Changes to a nanobody against a tetratricopeptide repeat protein

The target was a tetratricopeptide repeat protein, or possibly one domain of it. Its site lay across helices and adjoining loops, where a hydrophobic patch was bordered by charged side chains.

Target sequence: MTTTTDPKFPDVEVQLTGEDGNAFFIVARVRKALERAGHREEAKQFFDQALKGTYDELIQTCMEWVTVH

Starting nanobody (VHH) sequence: QVQLVESGGGSVQAGGSLRLSCAASGSTSSILTLGWFRQAPGKEREGVAALLRRINYPYYANSVKGRFTVSLDNAKNTVYLQMNSLKPEDTALYYCAAGEEVSESPYDPRSYDYWGQGTQVTVSA

Backbone model:
């Protein structure tokens, strides 16, 4: 069972610090990281979920799915 | 197939404003990104503004931040570029672009699948 502090794929790590908060960069990088880890169907699910709402919800979705630095 | 038609270009004096429109037609439901590019004579095409459609997220080139605003009217399938405080260096042919994928590089022209023919903006001193 997933907790609020553990991402779905904790071994998938994405570096986002030092970026200007560019949502194009953020969502594309996380999707690619999931695909490279062999989670192609999950990458589609992430992508669809991340783009359902607001910028803040996109950021929250990234943190729920992967380890963000 | 998506077709893009820009309009609203013209001539203004420095400090003036123009609003560009880009009407999209065809199978537009697959479009995830919208972009505005410009090309001045003797220069490479450069990205000006981009919009991540589903979350209405704009992203601007540093040279236009605070002066240009991108927006979308989903009912009309039209994206706009409001250009305020125009400068002579904004003179260029402006292009609308649309993409079916989201790329890390929204200002790379190769990230877009469809292009309009361009509309001229001329800003005199």

All structures and outcomes here were computed rather than measured, and real binding may differ. Residues are numbered sequentially along each chain, not by an antibody scheme.

In the starting model, binder residues from CDR1, CDR2 and CDR3 gathered around the target's Phe24, while glutamates in CDR3 reached toward the target's Arg29, Arg31 and Lys32. Each mutant was made from and compared with the working design, meaning the best design up to that point.

The first mutant changed the binder's leucine 52 to phenylalanine, and the predicted effect was to weaken binding greatly. Leu52, in CDR2, had rested against the target's Ala23, Phe24 and Leu51. With phenylalanine, the nanobody could not be placed reliably on the target. A rigid ring may have been too bulky for this space, despite being hydrophobic. Leucine stayed.

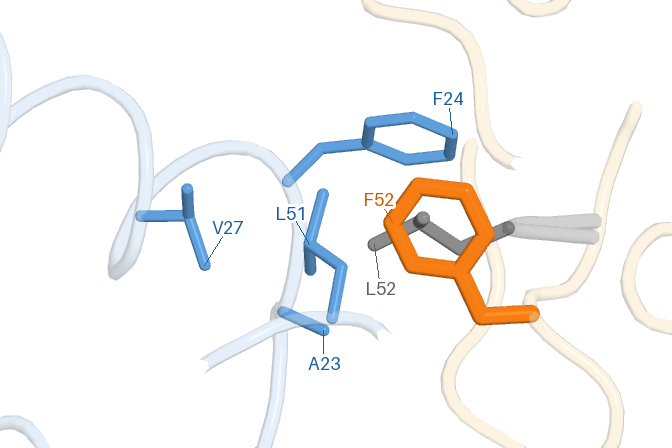
Leucine 52 to phenylalanine, with the old side chain in gray, the new one in orange, and target residues Ala23, Phe24, Val27 and Leu51 in blue. The close-ups each come from a single predicted structure, whose polar contacts are dashed; the text follows the consensus of the predictions, so the two can differ.

Relative to the working design, a mutant with glutamate 104 to aspartate in CDR3 was predicted to bind worse. Glu104 had lain along the target's Phe25, Ala28 and Arg29 and formed salt bridges with Arg29 and Lys32. Aspartate kept only the contact with Phe25. Its charge was the same, so the shorter side chain probably lacked the reach. The change was dropped.

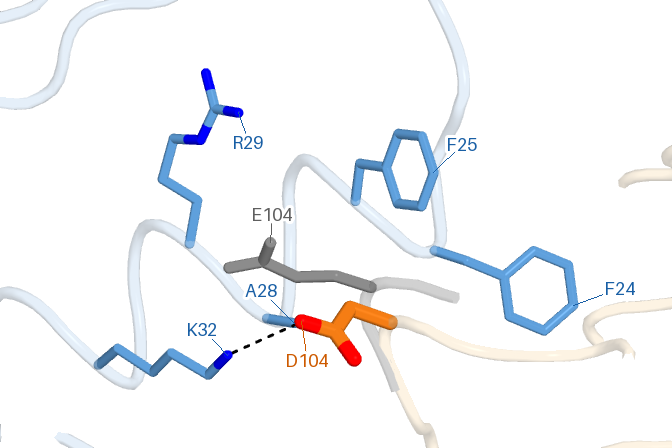
Glutamate 104 to aspartate, beside target residues Phe25, Ala28, Arg29 and Lys32.

With arginine 54 to lysine and tyrosine 59 to glycine, both in CDR2, the binder's affinity was expected to fall. Lysine still leaned on the target's Leu51 but lost arginine's salt bridge to Asp48. Tyr59 had hydrogen-bonded to the target's Asp20 and lain against Asp20, Asn22 and Phe24, whereas glycine only grazed Phe24. Either loss could have mattered, and neither change was kept.

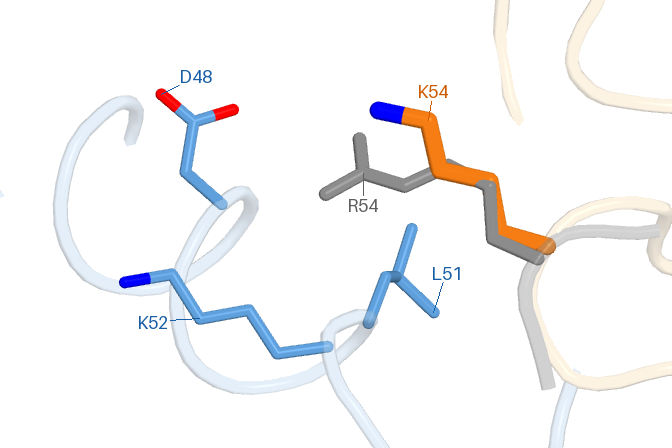
Arginine 54 to lysine, near target residues Asp48, Leu51 and Lys52.

When tyrosine 57 to isoleucine was introduced into CDR2, modelled binding declined sharply. Tyr57 had hydrogen-bonded to the target's backbone at Gly21 and Ala23 and fitted against Asn22, Ala23, Phe24 and Tyr55. The mutant gave no trustworthy bound structure and was set aside. Isoleucine has neither a flat ring nor a hydroxyl, and this position plausibly used both.

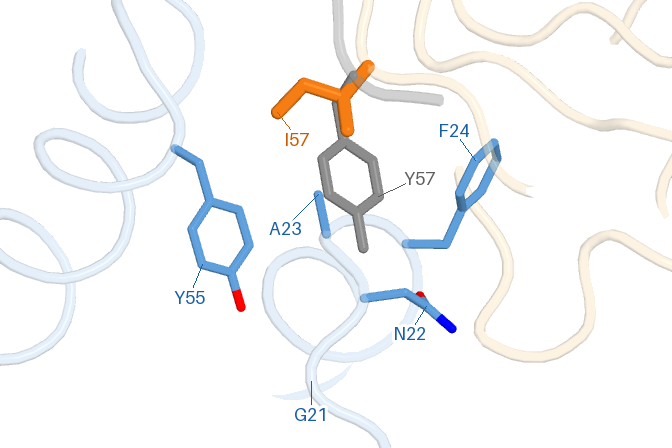
Tyrosine 57 to isoleucine, with target residues Gly21, Asn22, Ala23, Phe24 and Tyr55.

What valine 102 to phenylalanine did to predicted binding was weaken it severely. In CDR3, Val102 had sat against the target's Phe24, Val27 and Phe47. The ring kept those partners and added Ala28, but the binder's Leu32, Ala50 and Tyr59 lost touch with the target's Phe47, Phe24 and Asn22, respectively. The extra bulk seemed to prop the surfaces apart, and valine was retained.

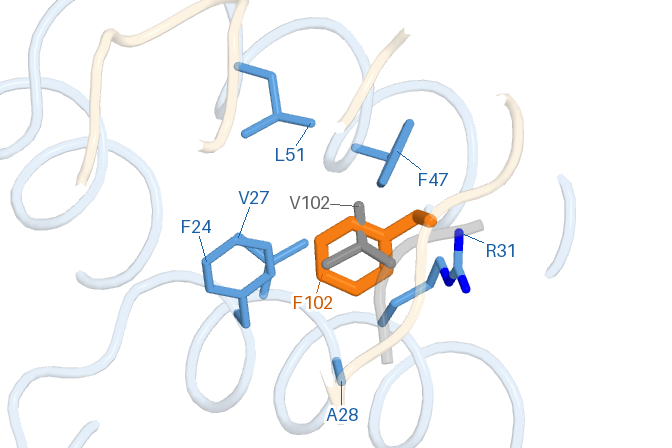
Valine 102 to phenylalanine, among target residues Phe24, Val27, Ala28 and Phe47.

Compared with the working design, a mutant with tyrosine 107 to leucine and serine 111 to asparagine was predicted to bind better. Neither CDR3 position made lasting contact with the target before or after, and the binder's Glu104 stopped packing against the target's Arg29. The contacts did not explain the gain, nor could it be assigned to either change. Both entered the working design.

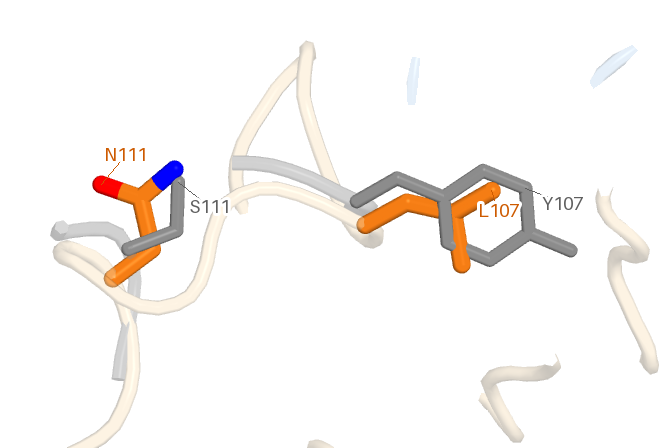
Tyrosine 107 to leucine and serine 111 to asparagine, with no target residue close enough to be drawn.

For a binder carrying tyrosine 59 to asparagine and proline 106 to leucine, computed affinity fell steeply. In the working design, Tyr59 lay against the target's Asn22 and Phe24, and Pro106 in CDR3 also met Phe24. No dependable placement emerged for the mutant, possibly because the enclosure of that ring had been disturbed from both loops. The pair was discarded.

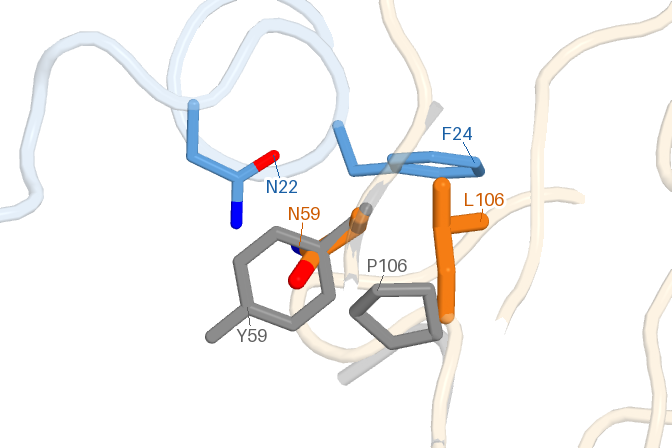
Tyrosine 59 to asparagine and proline 106 to leucine, laid onto the earlier design's pose beside target residues Asn22 and Phe24.

When tyrosine 59 to glycine and serine 103 to alanine were introduced, predicted binding declined greatly. Glycine gave up tyrosine's packing on the target's Asn22 and Phe24, leaving only a faint touch on Phe24, and the binder's Thr33 lost that ring too. Position 103 in CDR3 skimmed the target's Phe24 and Ala28 with either side chain. The missing tyrosine was the likelier cause, though it was not tested alone. Neither change was kept.

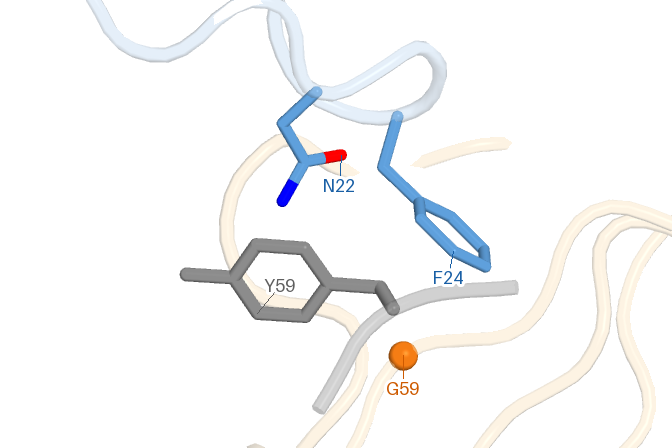
Tyrosine 59 to glycine, next to target residues Asn22 and Phe24.

The modelled effect of tyrosine 57 to arginine with tyrosine 59 to asparagine was much weaker binding. Arg57 reached the target's Gly21, Ala23 and Tyr55 but lacked tyrosine's hydrogen bonds to the backbone and its contacts with Asn22 and Phe24. Asn59 held on to the target's Phe24 but not Asn22. These polar side chains apparently covered the surface less well than the rings, and both tyrosines stayed.

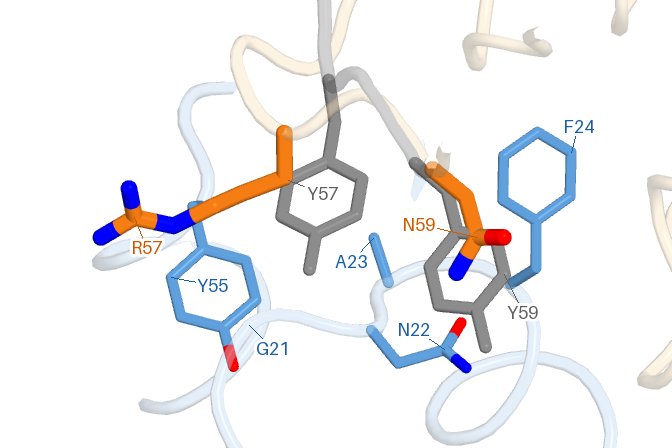
Tyrosine 57 to arginine and tyrosine 59 to asparagine, with target residues Gly21, Asn22, Ala23, Phe24 and Tyr55.

Against the working design, a mutant with leucine 52 to methionine and tyrosine 57 to serine was expected to bind far worse. Methionine preserved leucine's contacts and added the target's Val27. Serine only brushed the target's Ala23, Phe24 and Tyr55, and the backbone hydrogen bonds disappeared. This pointed to the loss of Tyr57, although methionine's own effect remained unknown. Both changes were dropped.

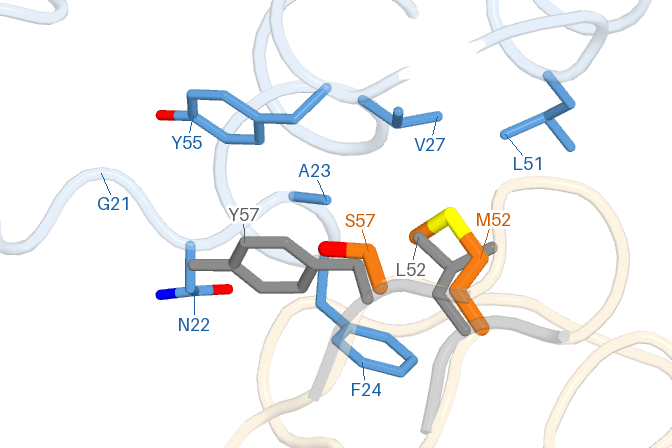
Leucine 52 to methionine and tyrosine 57 to serine, near target residues Ala23, Phe24, Val27, Leu51 and Tyr55.

With proline 58 to alanine in CDR2 and serine 105 to aspartate in CDR3, the binder's predicted affinity rose. Neither position touched the target consistently in either form, so direct contacts offered no explanation. Alanine might have relaxed the backbone between the binder's Tyr57 and Tyr59, or aspartate might have complemented the site's positive charge, but both ideas were conjecture. The pair was carried forward.

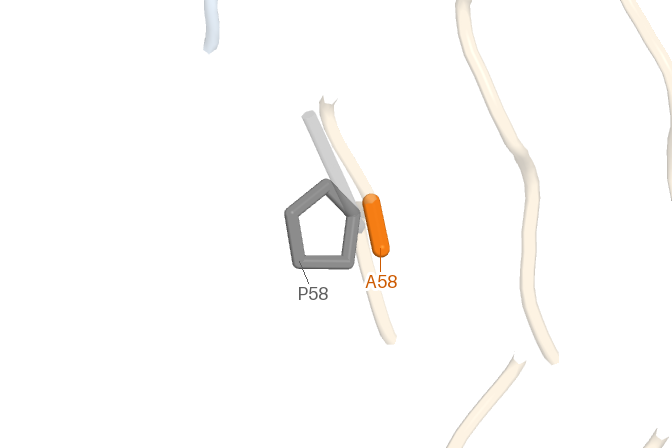
Proline 58 to alanine, with no target residue near enough to appear.

When glutamate 101 to aspartate was introduced into CDR3, computed binding improved. Glu101 had formed a salt bridge with the target's Arg31 in the starting model, but in the working design it scarcely met that residue. Aspartate restored the bridge, and the binder's Glu104 gained packing against the target's Ala28. The shorter side chain probably placed its charge better here, in contrast to position 104. Asp101 joined the working design.

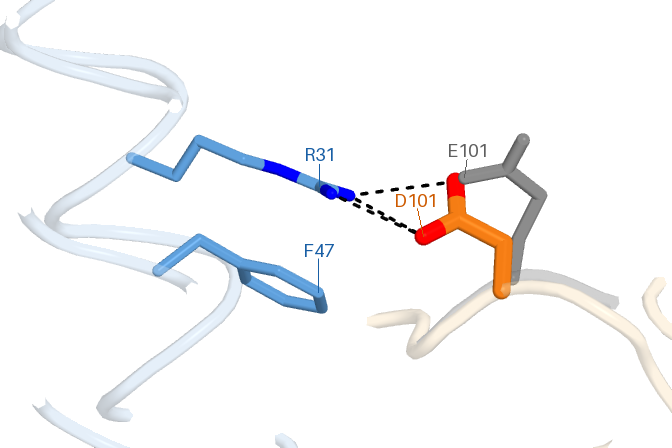
Glutamate 101 to aspartate, beside target residues Arg31 and Phe47.

What tyrosine 57 to leucine and serine 103 to threonine did together was greatly weaken predicted binding. Leu57 retained only packing on the target's Ala23, without tyrosine's hydrogen bond to that residue's backbone. Thr103, like serine, made only glancing contact. The binder's Arg54, Ile55 and Val102 also came away from the target's Leu51, Gly53 and Val27, respectively, suggesting a broader loosening. The mutant was set aside.

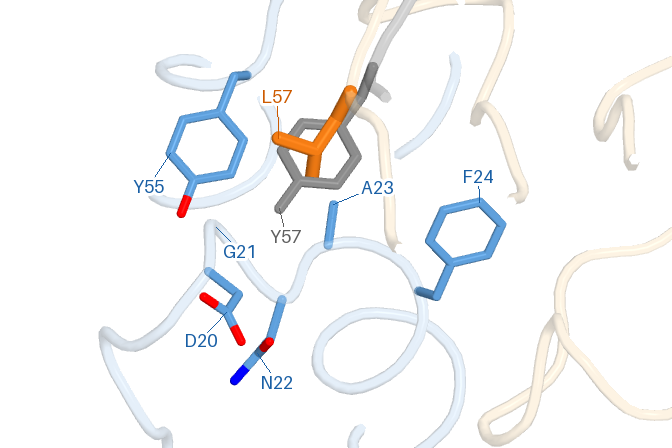
Tyrosine 57 to leucine, with target residues Asn22, Ala23, Phe24 and Tyr55.

Relative to the working design, valine 102 to lysine with proline 106 to histidine was predicted to bind far worse. Val102 had nestled against the target's Phe24, Val27 and Phe47 while its backbone hydrogen-bonded to Arg31, and Pro106 had flanked the target's Phe24. The mutant's position on the target was too uncertain to interpret. Burying a charge in this hydrophobic patch would probably be costly, though histidine may also have contributed. Neither change was kept.

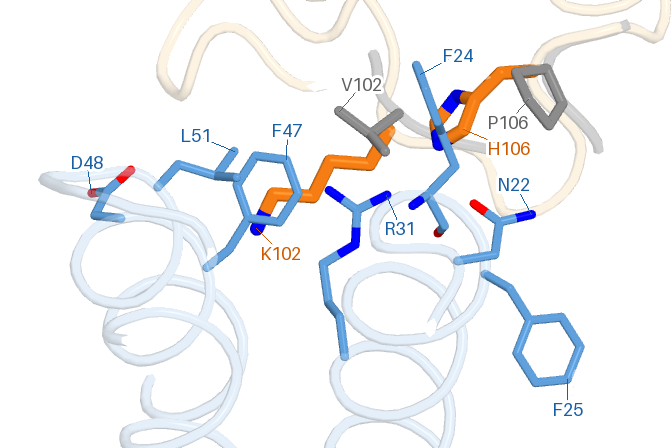
Valine 102 to lysine and proline 106 to histidine, laid onto the earlier design's pose near target residues Phe24, Phe25, Arg31 and Phe47.

For a binder carrying proline 106 to methionine, expected affinity fell a long way. Methionine still met the target's Phe24, but the binder's Leu52, Val102 and Glu104 lost their packing on the target's Ala23, Val27 and Ala28, respectively. Proline's compact ring restricts the backbone, and it may have held CDR3 in a shape that let the other residues settle. It stayed in place.

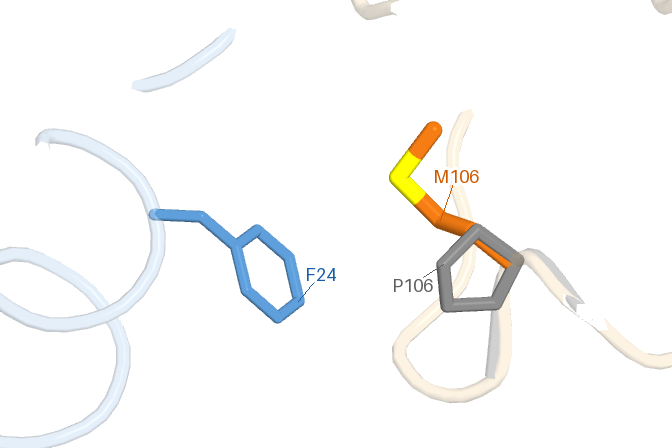
Proline 106 to methionine beside the target's Phe24, with the old binder laid onto the new pose.

When leucine 51 to phenylalanine was introduced into the binder's CDR2, predicted binding held roughly steady. Either side chain only grazed the target's Phe24, which may be why a ring was tolerated here, unlike at position 52. The binder's Arg54 gained hydrogen bonds to the target's backbone at Asp48 and Leu51, without evident benefit. The change was not carried forward.

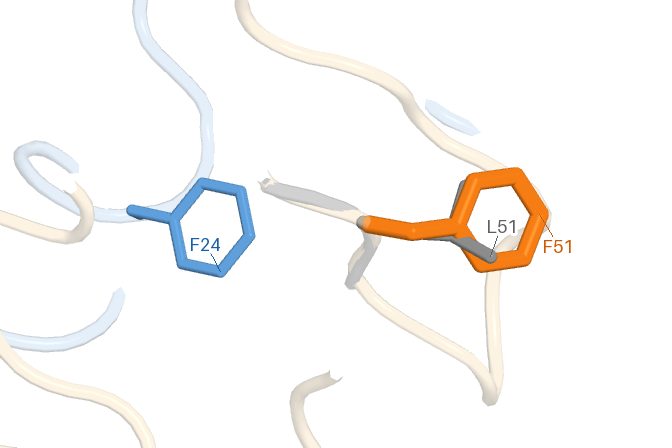
The binder's leucine 51 to phenylalanine, near the target's Phe24.

The computed effect of proline 106 to leucine on its own was to weaken binding greatly. Proline had rested on the target's Phe24, whereas leucine yielded no reliable complex. As with methionine, a larger hydrophobic side chain did not stand in for proline, which suggested that shape or backbone restraint mattered. The change was rejected.

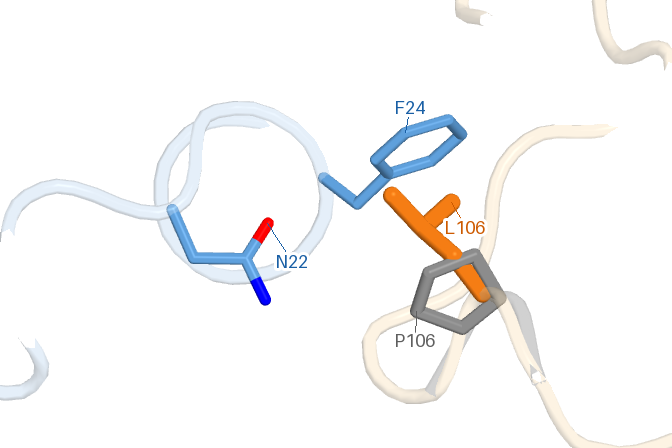
Proline 106 to leucine, laid onto the earlier design's pose with target residues Asn22 and Phe24.

With isoleucine 55 to histidine and tyrosine 59 to aspartate in CDR2, affinity was predicted to fall sharply. Ile55 had lain against the target's Leu51, Gly53 and Thr54. Histidine left Leu51 but packed against the target's Gly53, Thr54 and Tyr55 and hydrogen-bonded to their backbone. Asp59 kept contact with the target's Phe24 but lost Asn22. The binder's Tyr57 also lost its hydrogen bond to the target's Ala23, and its Val102 parted from the target's Val27. The new bonds apparently did not offset these losses. Neither change could be singled out, and both were dropped.

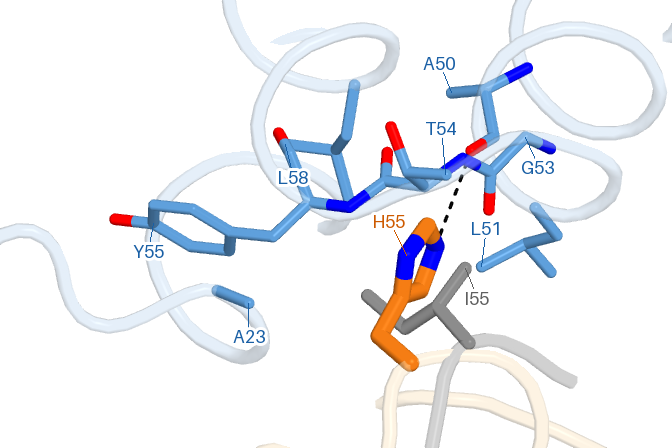
Isoleucine 55 to histidine, among target residues Leu51, Gly53, Thr54 and Tyr55.

The best design overall carried proline 58 to alanine, glutamate 101 to aspartate, serine 105 to aspartate, tyrosine 107 to leucine and serine 111 to asparagine. It was predicted to bind far better than the starting nanobody, and its interface was modelled with confidence.

Final sequence: QVQLVESGGGSVQAGGSLRLSCAASGSTSSILTLGWFRQAPGKEREGVAALLRRINYAYYANSVKGRFTVSLDNAKNTVYLQMNSLKPEDTALYYCAAGEDVSEDPLDPRNYDYWGQGTQVTVSA

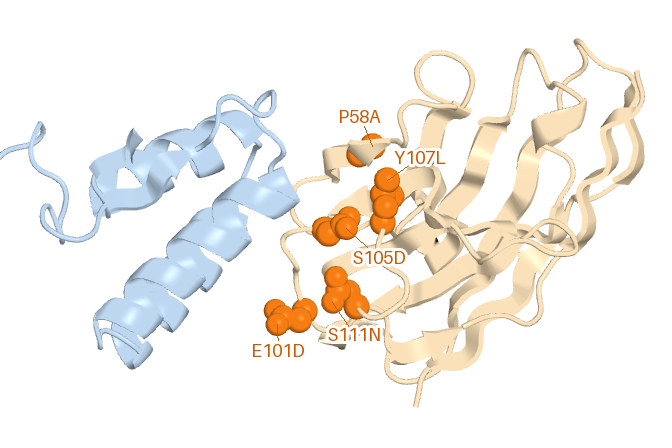
The whole final complex, with the target in pale blue, the binder in pale orange, and side chains that differ from the start as orange spheres.

The predictions favored a binder that closely surrounded the target's Phe24, using Thr33, Ala50, Leu52, Tyr57, Tyr59, Val102 and Pro106. They preferred aliphatic side chains of modest size at binder positions 52 and 102, and proline at 106. At 57 they favored tyrosine, which combined a ring for packing with a hydrogen bond to the target's backbone. Tyrosine also appeared preferable at 59, although it was only ever replaced alongside another change.

At the charged border, the predictions favored acids of matching length: a short aspartate at binder position 101 for the target's Arg31, and a longer glutamate at 104 for the target's Arg29 and Lys32. The other gains came from paired changes at loop positions without steady target contact, making such positions worth exploring. The predictions argued against phenylalanine at binder positions 52 and 102, against replacing Tyr57, Tyr59 or Pro106, and against gaining a local contact at the expense of the fit around the target's Phe24.